Scientist: The target is a glycosyl transferase family protein from the Microgenomates group, possibly just one domain of it.
Target sequence: MNDPVGAKTLDIMAGAKNYNRWLFGQIRPWLVSPVAEVGAGTGTFVQMMSDLGLAVTAVDYNPQYLKVIQKNHSGISTLEMNLEKPWPAALRNKFSSVISLNVIEHITDDFQALANIFAMLRPSGRAVILVPAHGWAYGTLDKNLGHVRRYDAKSLTKLLESAGFTVTCVRYLNILGLIGWWVNGVLFRKPTIPTSQLRFFDFISPSFFSLEKYISLPIGLSLLAVARKP
Starting binder, a minibinder of 86 residues: MELNFYALFLRNDEKYLFIRFKATEKMAKLLIEYAKFLAKEYNLEFDGLKIKEETYEKLYKKFDGNMPKKLTEEEYEKIKKEVEGQ

Modelled complex:
Amino acid sequence: MNDPVGAKTLDIMAGAKNYNRWLFGQIRPWLVSPVAEVGAGTGTFVQMMSDLGLAVTAVDYNPQYLKVIQKNHSGISTLEMNLEKPWPAALRNKFSSVISLNVIEHITDDFQALANIFAMLRPSGRAVILVPAHGWAYGTLDKNLGHVRRYDAKSLTKLLESAGFTVTCVRYLNILGLIGWWVNGVLFRKPTIPTSQLRFFDFISPSFFSLEKYISLPIGLSLLAVARKP
Amino acid sequence: MELNFYALFLRNDEKYLFIRFKATEKMAKLLIEYAKFLAKEYNLEFDGLKIKEETYEKLYKKFDGNMPKKLTEEEYEKIKKEVEGQ
């Protein structure tokens, strides 16, 4: 069914409540109904968007995740789709916003994935893309999660533009997380981040994030891009 | 917000790590506490230093940006001595 390491990582990341709330705050300004989340997983961000009264469609290729969402989030539309396959014409131009959080780094043809996200959007609609940052931070954690690559601001912008987007914002996020990722995945080549380290991270991160919002530095665990369909 | 400049040095018998960054004093305190926690978990010697802007810019240019660096022992000791002598 699912990768045991990937499933365990998703469970742990869902428990990083402070980080998830903070990340949601970074994407919230761009959310306009109807919204799709591609790679919705078990519905952490679907729940937050539903709580705001947004019209949300959860998109995933894994039917087990969609079943969890349907069980836990009545009234949420679900769609089983593969971003590597051509997007059906009937599903084009349907959404004002599309969110892709930690998805395209798993896809060999990330251009096709972004072309499909572009096709999903109405004219003037926006994609919010979050990906792992910095090629030099690629290590065993990435390999074990099935990451094909990590991105920098220039390469992601170029890729989004090639798919037809106008990129309006690109920024690095989560400097604390980068340190832990690099130490565990590159330096010590761990298969996962130990639970004690994640707990410590989640404990201190709210104070750090409250300050990080106001200071744009060209380094972080993740890269956030906001892009518009002309 | 006022930004200060910092260098972190982490090592054991095999690995010699150098990280530089700029941050507010409060951000730096949190980063350093997290780095100390990780160093303890992996039995790394840790040293973190506030540095002058001139030193930061010189090291930034030398290492082509913000990439954390794994160094040879010789490089590590040389850079650490330079930073400590500012």
């Amino acid at each position: 069914m699912n990768d045991p390491v990937g499933a365990k990582t998703l469970d742990i990341m869902a428990g990083a409540k402070n980080y998830n709330r903070w990340l949601f705050g970074q994407i919230r300004p761009w959310l306009v109904s109807p919204v799709a989340e591609v790679g919705a997983g078990t519905g952490t961000f679907v729940q937050m968007m539903s709580d705001l009264g947004l019209a949300v469609t959860a998109v995933d290729y894994n039917p087990q995740y969609l079943k969890v969402i349907q069980k836990n989030h009545s009234g949420i539309s679900t769609l089983e789709m593969n971003l590597e396959k051509p997007w059906p014409a009937a599903l084009r131009n349907k959404f004002s916003s599309v969110i892709s959080l930690n998805v395209i780094e798993h896809i060999t043809d990330d251009f096709q994935a972004l072309a499909n996200i572009f096709a999903m959007l109405r004219p003037s609609g926006r994609a919010v893309i979050l990906v792992p940052a910095h090629g030099w931070a690629y290590g065993t954690l990435d390999k074990n999660l099935g990451h094909v690559r990590r991105y920098d601001a220039k390469s992601l912008t170029k890729l989004l533009e090639s798919a037809g987007f106008t990129v309006t914002c690109v920024r690095y996020l989560n400097i604390l997380g980068l340190i832990g990722w690099w130490v565990n995945g590159v330096l010590f080549r761990k298969p996962t981040i130990p639970t004690s380290q994640l707990r410590f991270f989640d404990f201190i991160s709210p104070s750090f994030f409250s300050l990080e919002k106001y200071i744009s530095l060209p380094i972080g665990l993740s890269l956030l891009a906001v892009a518009r369909k002309p | 917000m006022e930004l200060n400049f910092y260098a972190l040095f982490l090592r054991n018998d095999e690995k010699y790590l150098f990280i530089r960054f700029k941050a507010t004093e409060k951000m730096a305190k949190l980063l350093i506490e997290y780095a100390k926690f990780l160093a303890k978990e992996y039995n790394l010697e840790f040293d973190g230093l506030k540095i002058k802007e001139e030193t930061y810019e010189k090291l930034y240019k030398k290492f082509d940006g913000n990439m954390p660096k794994k160094l040879t022992e010789e490089e590590y000791e040389k850079i650490k001595k330079e930073v400590e002598g500012q």
All the structures and binding effects we discuss are computed, not measured. Let's begin with Leu31Ile, in the binder's first helix. True or false: this mutant binds the target less tightly than the starting design does?

Colleague: False; it is predicted to bind much more tightly, so Ile31 goes into the working design. The contacts at the site don't explain the size of that gain. Leu31 sits against the target's Leu176 and Phe208, and Ile31 touches the same pair. The differences lie elsewhere: the binder's Met27 now reaches the target's Glu212, and the binder's Asn66 hydrogen-bonds to the target's Trp136. Whether those shifts drive the improvement is unclear.

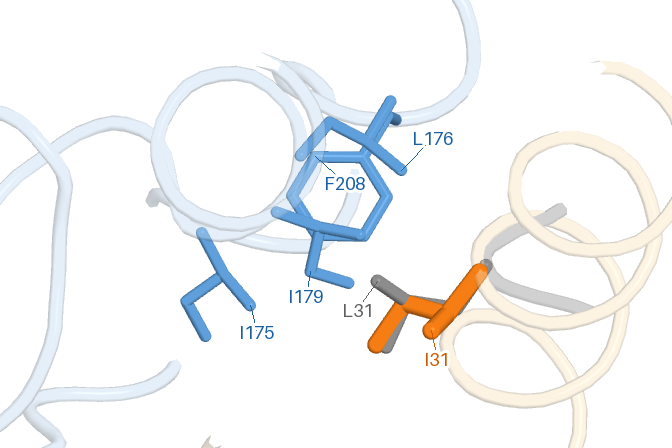
Leu31Ile in close-up, with the old side chain in gray, the new one in orange and the target's Ile175, Leu176, Ile179 and Phe208 in blue. In every panel, a dashed line is a polar contact in that particular model; the discussion ignores those that don't recur across predictions.

Scientist: Next is Tyr34Leu, one turn further along the same helix. Could it boost the binder's hold on the target?

Colleague: No, it is predicted to weaken that hold, and by a large margin, so Tyr34 stays. In the working design, Tyr34 lies among the target's Leu176, Gly180, Phe200, Phe201 and Ile204. Leu34 keeps Leu176 and Phe200 and picks up Ile179, but loses the other three. My inference is that leucine, though greasy enough, is too small to fill a space that the broad aromatic ring of tyrosine covers.

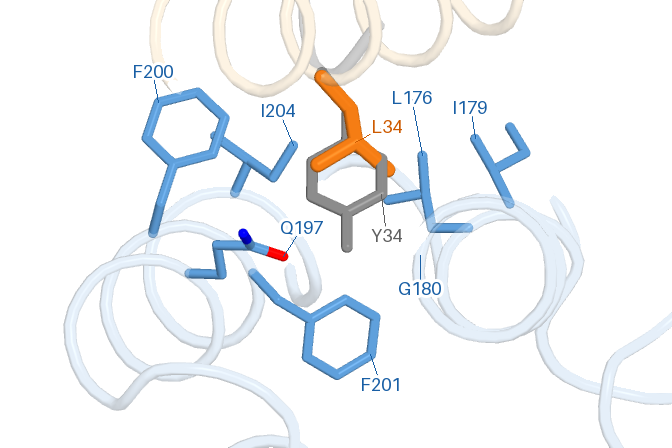
Tyr34Leu in close-up, with the target's Leu176, Ile179, Gly180, Gln197, Phe200, Phe201 and Ile204.

Scientist: Now Lys69Arg, on the binder's fourth strand, which keeps the positive charge. Does it leave the target bound more firmly than the working design does?

Colleague: No, less firmly, according to the prediction; the drop is plain but not extreme, and Lys69 is kept. The contacts offer little explanation. Both lysine and arginine only graze the target's Trp182. Away from the site, the binder's Ile31 loses its contact with the target's Leu176, but nothing ties that convincingly to the mutation.

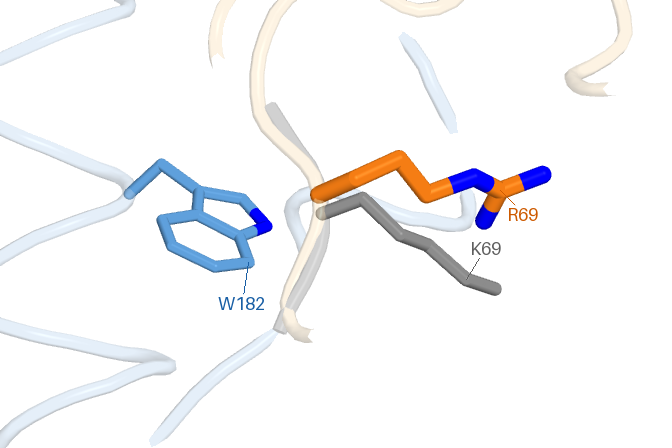
Lys69Arg in close-up, with the target's Trp182.

Scientist: Consider Phe37Glu, back in the first helix. Does it raise, lower or preserve binding to the target?

Colleague: It lowers it, with a large predicted loss, so Phe37 remains. Phe37 nestles against the target's Ser196, Gln197 and Phe200, and Glu37 holds on to none of them. The likely reason is polarity: a charged side chain gains little from sitting beside a phenylalanine and prefers to stay in water. The binder's neighboring Glu41 also changes partner, hydrogen-bonding to the target's Gln197 instead of Ser196.

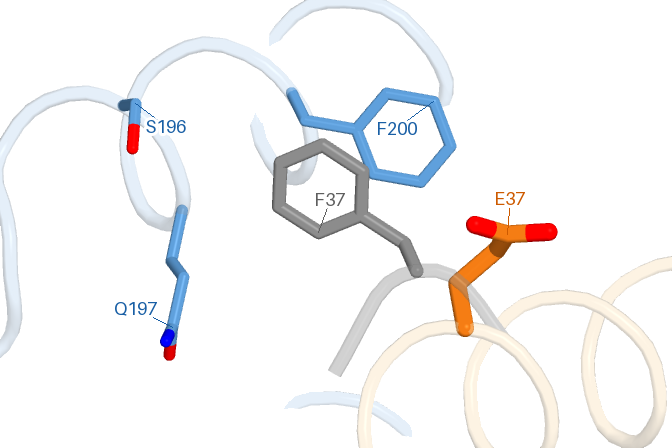
Phe37Glu in close-up, with the target's Ser196, Gln197 and Phe200.

Scientist: Lys70Tyr is on the fourth strand, next to Lys69. Would it tighten or loosen the grip on the target?

Colleague: Loosen it, and by a lot, in the prediction; Lys70 stays. Lys70 lies along the target's Trp182 and Leu187, presumably through the greasy stretch of its long side chain. Tyr70 leaves both and merely brushes the target's Val186. So the added aromatic ring finds no good surface here. The binder's Asn66 also loses its hydrogen bond to the target's Trp136, so the damage may not be confined to this position.

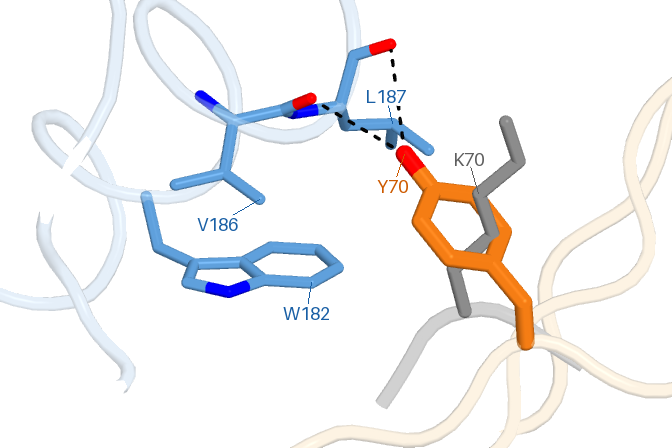
Lys70Tyr in close-up, with the target's Trp182, Val186 and Leu187.

Scientist: Same position, opposite charge: Lys70Glu. True or false: this mutant binds the target less tightly than the working design does?

Colleague: True, it is predicted to bind less tightly, a plain loss though smaller than tyrosine's. Lys70 is retained. Glu70 does form a salt bridge with the target's Arg189, which looks attractive on paper, but it gives up the contacts with the target's Trp182 and Leu187. Tyrosine loses that same pair, so I'd infer that lying along them is worth more here than pairing charges.

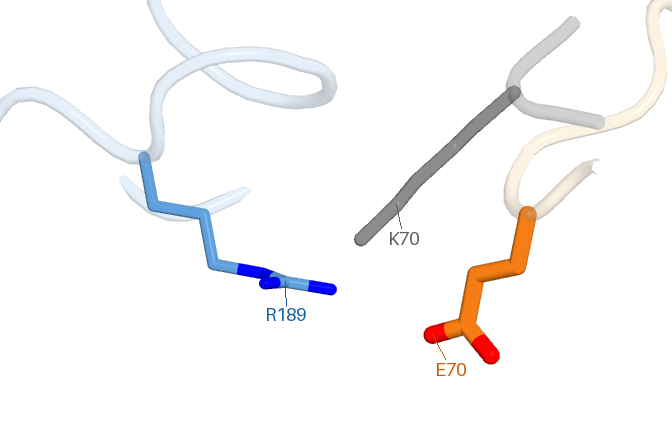
Lys70Glu in close-up, with the old binder laid onto the new pose and the target's Arg189 shown.

Scientist: Asn66Asp sits in the loop just before that strand and is nearly the same size. Could it boost binding?

Colleague: No, the prediction is a large loss of binding, so Asn66 stays. Asn66 both touches the target's Trp136 and hydrogen-bonds to it. Asp66 still touches the tryptophan but no longer makes the hydrogen bond. The shape hardly changes, so the probable culprit is the new negative charge, which is costly to strip of water beside an aromatic residue. The binder's Met67 also lets go of the target's Ile175 and Ile179, which may add to the loss.

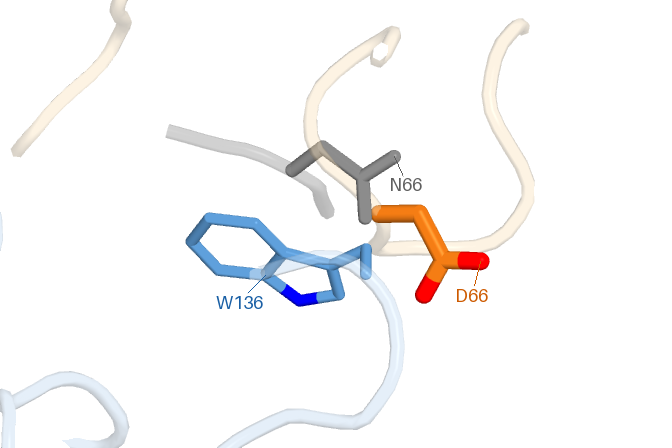
Asn66Asp in close-up, with the target's Trp136.

Scientist: Tyr42Leu is near the far end of the first helix. Does that mutation leave the target held more firmly than the working design does?

Colleague: No, far less firmly, by the prediction, and Tyr42 is kept. Tyr42 does two jobs: it touches the target's Val183, Asn184, Phe188 and Lys190, and it hydrogen-bonds to the target's Asn184 and Gln197. Leu42 keeps only Phe188. Leucine has no group that can hydrogen-bond, and it is smaller, so both jobs probably suffer. This one swap can't say which matters more.

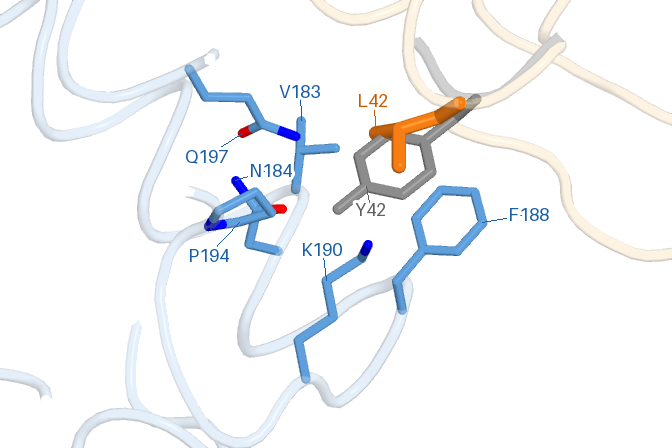
Tyr42Leu in close-up, with the target's Val183, Asn184, Phe188, Lys190, Pro194 and Gln197.

Scientist: Consider Met1Asp, at the very start of the binder. Does it raise, lower or preserve binding?

Colleague: It lowers it, a plain predicted loss, so Met1 stays. Met1 rests on the target's Tyr214, while Asp1 finds no lasting contact with the target at all. A short, charged side chain is a poor substitute for a long, greasy one against an aromatic ring, which is the likeliest reading. Even this chain end seems to contribute something.

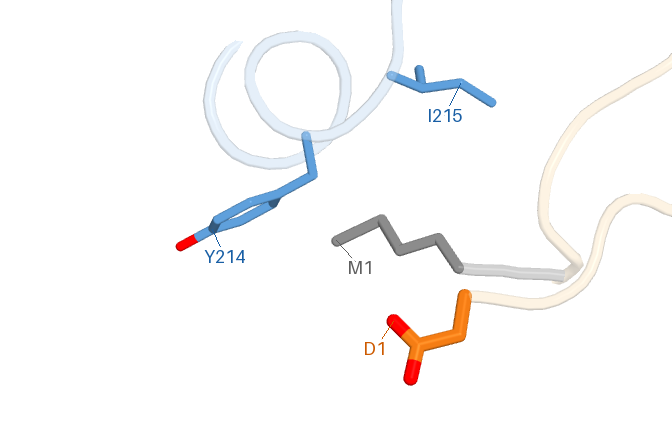
Met1Asp in close-up, with the target's Tyr214 and Ile215.

Scientist: Met67Tyr is in the loop beside Asn66. Would it tighten or loosen the grip on the target?

Colleague: Loosen it, with a large predicted loss; Met67 remains. Met67 reaches the target's Ile175, Ile179 and Ile219. Tyr67 abandons all three and only skims the target's His134, Trp136 and Pro218. A flexible methionine can settle among isoleucines, whereas a bulky, rigid ring probably can't be accommodated there. Several other binder residues lose contacts too, including Leu3 with the target's Ile215 and Lys22 with the target's Leu217.

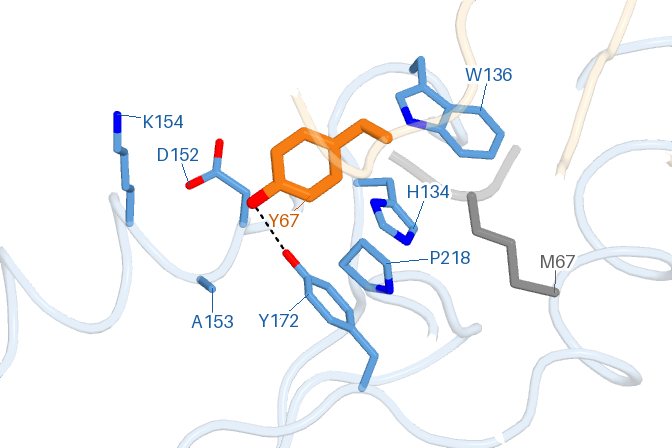
Met67Tyr in close-up, with the old binder laid onto the new pose and the target's His134, Trp136, Asp152, Ala153, Lys154, Tyr172 and Pro218.

Scientist: Back to the first helix for Leu30Glu, next to Ile31. True or false: this mutant binds less tightly than the working design does?

Colleague: True, it is predicted to bind far less tightly, so Leu30 is kept. Leu30 covers the target's Ser207 and Phe208. Glu30 stays close to Phe208 and even gains a hydrogen bond to Ser207, yet that doesn't rescue it. The inference is that placing a charge against phenylalanine costs more than the new hydrogen bond returns.

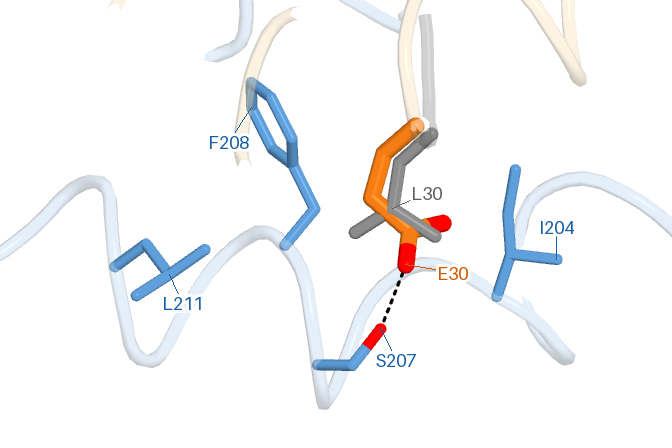
Leu30Glu in close-up, with the target's Ile204, Ser207, Phe208 and Leu211.

Scientist: Leu17Val, on the second strand, trims the side chain slightly. Could it boost binding to the target?

Colleague: Yes, it is predicted to improve binding, by a plain margin, and Val17 joins Ile31 in the working design. Leu17 touches the target's Trp182 and Leu187, and Val17 touches the same two. With no contact gained or lost, the explanation is tentative: the smaller side chain may simply fit better against them.

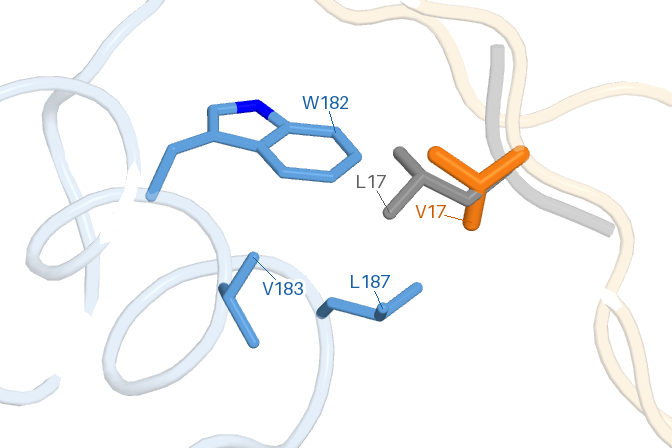
Leu17Val in close-up, with the target's Trp182, Val183 and Leu187.

Scientist: Then let's go the other way on size with Val17Trp. Does it leave the target bound more firmly than the working design does?

Colleague: No, far less firmly, in the prediction, so Val17 stays. Trp17 still touches the target's Trp182 and Leu187, so it isn't short of partners. But the binder's Lys15 loses the target's Leu187 and Phe188, and Glu41 loses its hydrogen bond to the target's Ser196. That suggests the large ring crowds the site and disturbs its surroundings, which agrees with the smaller valine doing better than leucine.

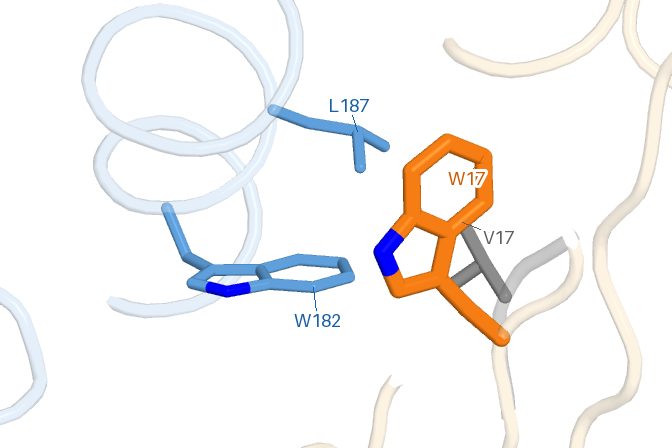
Val17Trp in close-up, with the target's Trp182 and Leu187.

Scientist: Consider Ile31Leu, which restores the starting residue now that Val17 is in place. Does it raise, lower or preserve binding?

Colleague: It preserves it; the prediction is about level, so Ile31 stays in the working design. Both side chains touch the target's Leu176 and Phe208, and Leu31 also reaches the target's Ile175. The two are similar in size and greasiness, so a tie is reasonable. It also tempers the first result: the large gain from isoleucine doesn't show up as a matching loss here, so the preference for it is uncertain.

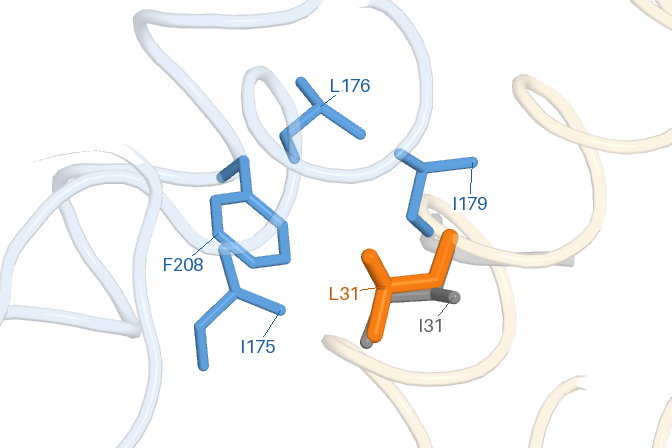
Ile31Leu in close-up, with the target's Ile175, Leu176, Ile179 and Phe208.

Scientist: Phe37Met returns to the position where we tried glutamate. Would it tighten or loosen the grip?

Colleague: Neither, likely; predicted binding stays about the same, and Phe37 is kept. Met37 holds the same target residues as Phe37, namely Gln197 and Phe200. Glutamate lost them. So the position appears to need a sizeable greasy side chain, not specifically an aromatic one. The binder's Glu41 loses its hydrogen bond to the target's Ser196, apparently at little cost.

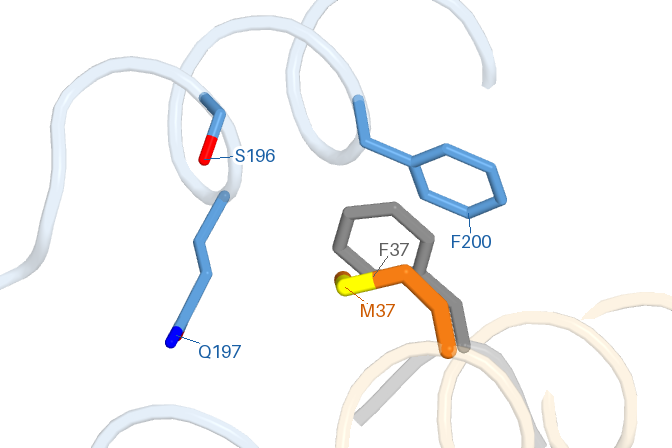
Phe37Met in close-up, with the target's Ser196, Gln197 and Phe200.

Scientist: Met67Gly strips the loop position of its side chain altogether. True or false: this mutant binds less tightly than the working design does?

Colleague: False; binding is predicted to be roughly equal, and Met67 stays. That is surprising, because Met67 touches the target's Trp136, Ile175, Ile179 and Ile219, and Gly67 retains only faint contact with Trp136 and Ile219. Asn66 even loses its contact and hydrogen bond with Trp136. The contacts don't explain the tie. It does suggest that tyrosine fails here more through its bulk than through the contacts it gives up, and that losing Asn66's hydrogen bond isn't always costly.

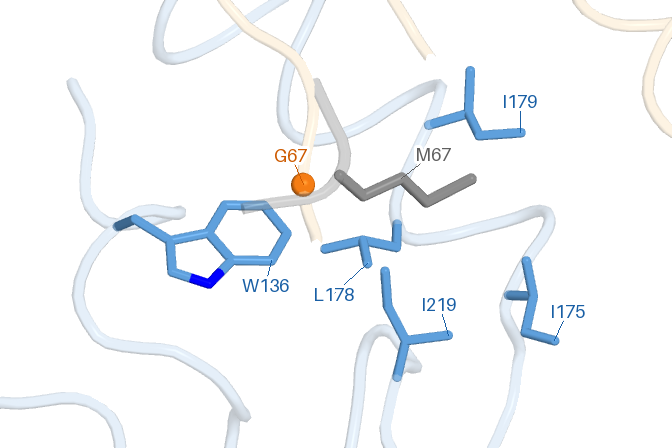
Met67Gly in close-up, with the target's Trp136, Ile175, Leu178, Ile179 and Ile219.

Scientist: Right beside it, Pro68Ile starts the fourth strand. Could that mutation boost binding?

Colleague: Yes, a plain gain in binding is predicted, and Ile68 enters the working design alongside Ile31 and Val17. Pro68 touches the target's Trp136 and Trp182. Ile68 keeps both and adds the target's Ile179. The longer greasy side chain probably covers more of this nonpolar patch. The binder's Thr24 also comes into contact with the target's Ile215.

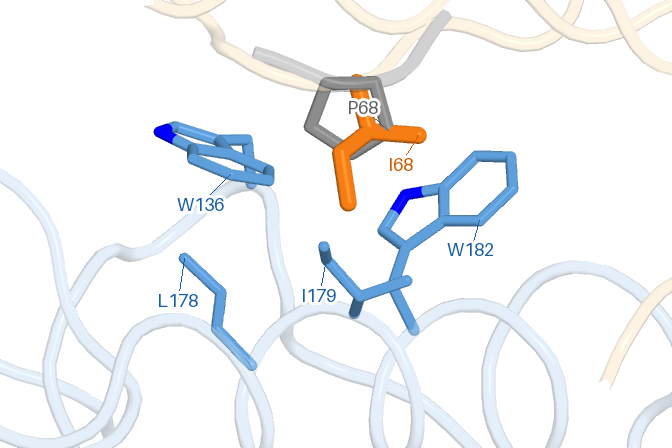
Pro68Ile in close-up, with the target's Trp136, Leu178, Ile179 and Trp182.

Scientist: And Met27Leu, near the start of the first helix? Does it leave the target held more firmly than the working design does?

Colleague: No, just as firmly, by the prediction, so Met27 stays. Both side chains touch the target's Phe208, Leu211, Glu212 and Ile215. They are both greasy and of comparable size, which likely explains the tie.

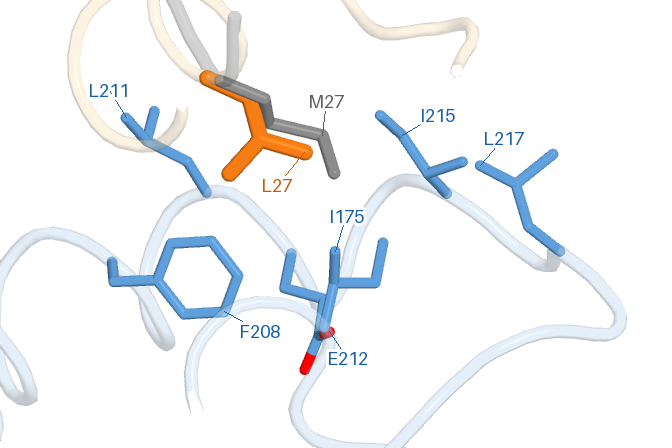
Met27Leu in close-up, with the target's Ile175, Phe208, Leu211, Glu212, Ile215 and Leu217.

Scientist: Where does that leave the working design?

Colleague: It is the best of the series, carrying Leu31Ile/Leu17Val/Pro68Ile, and it is predicted to bind far better than the starting design.
Final sequence: MELNFYALFLRNDEKYVFIRFKATEKMAKLIIEYAKFLAKEYNLEFDGLKIKEETYEKLYKKFDGNMIKKLTEEEYEKIKKEVEGQ

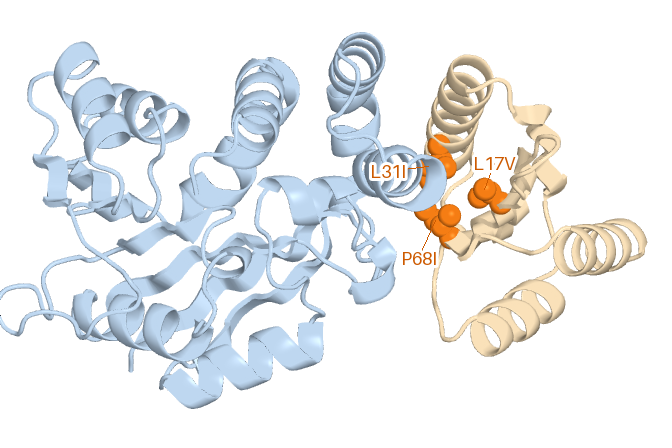
The whole final complex, with the target in pale blue, the binder in pale orange and the side chains that differ from the start as orange spheres.

Scientist: So what does this target want from a binder?

Colleague: The predictions favor a greasy first helix laid across the target's own greasy helices. Tyr34 should stay large and aromatic, and Tyr42 should keep both its ring and its hydrogen bonds; leucine is predicted to fail at each. Position 37 accepts phenylalanine or methionine, position 27 methionine or leucine, and position 31 isoleucine or leucine, with isoleucine's advantage in doubt. Leu30 should stay greasy.

Around the target's Trp182, compact side chains do well: valine at 17, where tryptophan is too much, and isoleucine at 68. Lys70 is best left lying along Trp182 and Leu187. In the loop, Asn66 should stay neutral, and position 67 tolerates methionine or even glycine but not tyrosine. Lys69 is preferred over arginine for reasons the contacts don't reveal.

The clearest thing to avoid is acid. Aspartate or glutamate is predicted to weaken binding at every position where it is tried, 1, 30, 37, 66 and 70, even where it gains a hydrogen bond or a salt bridge. The other is bulk added where space is tight. Whether any of this holds for the real proteins is still unknown.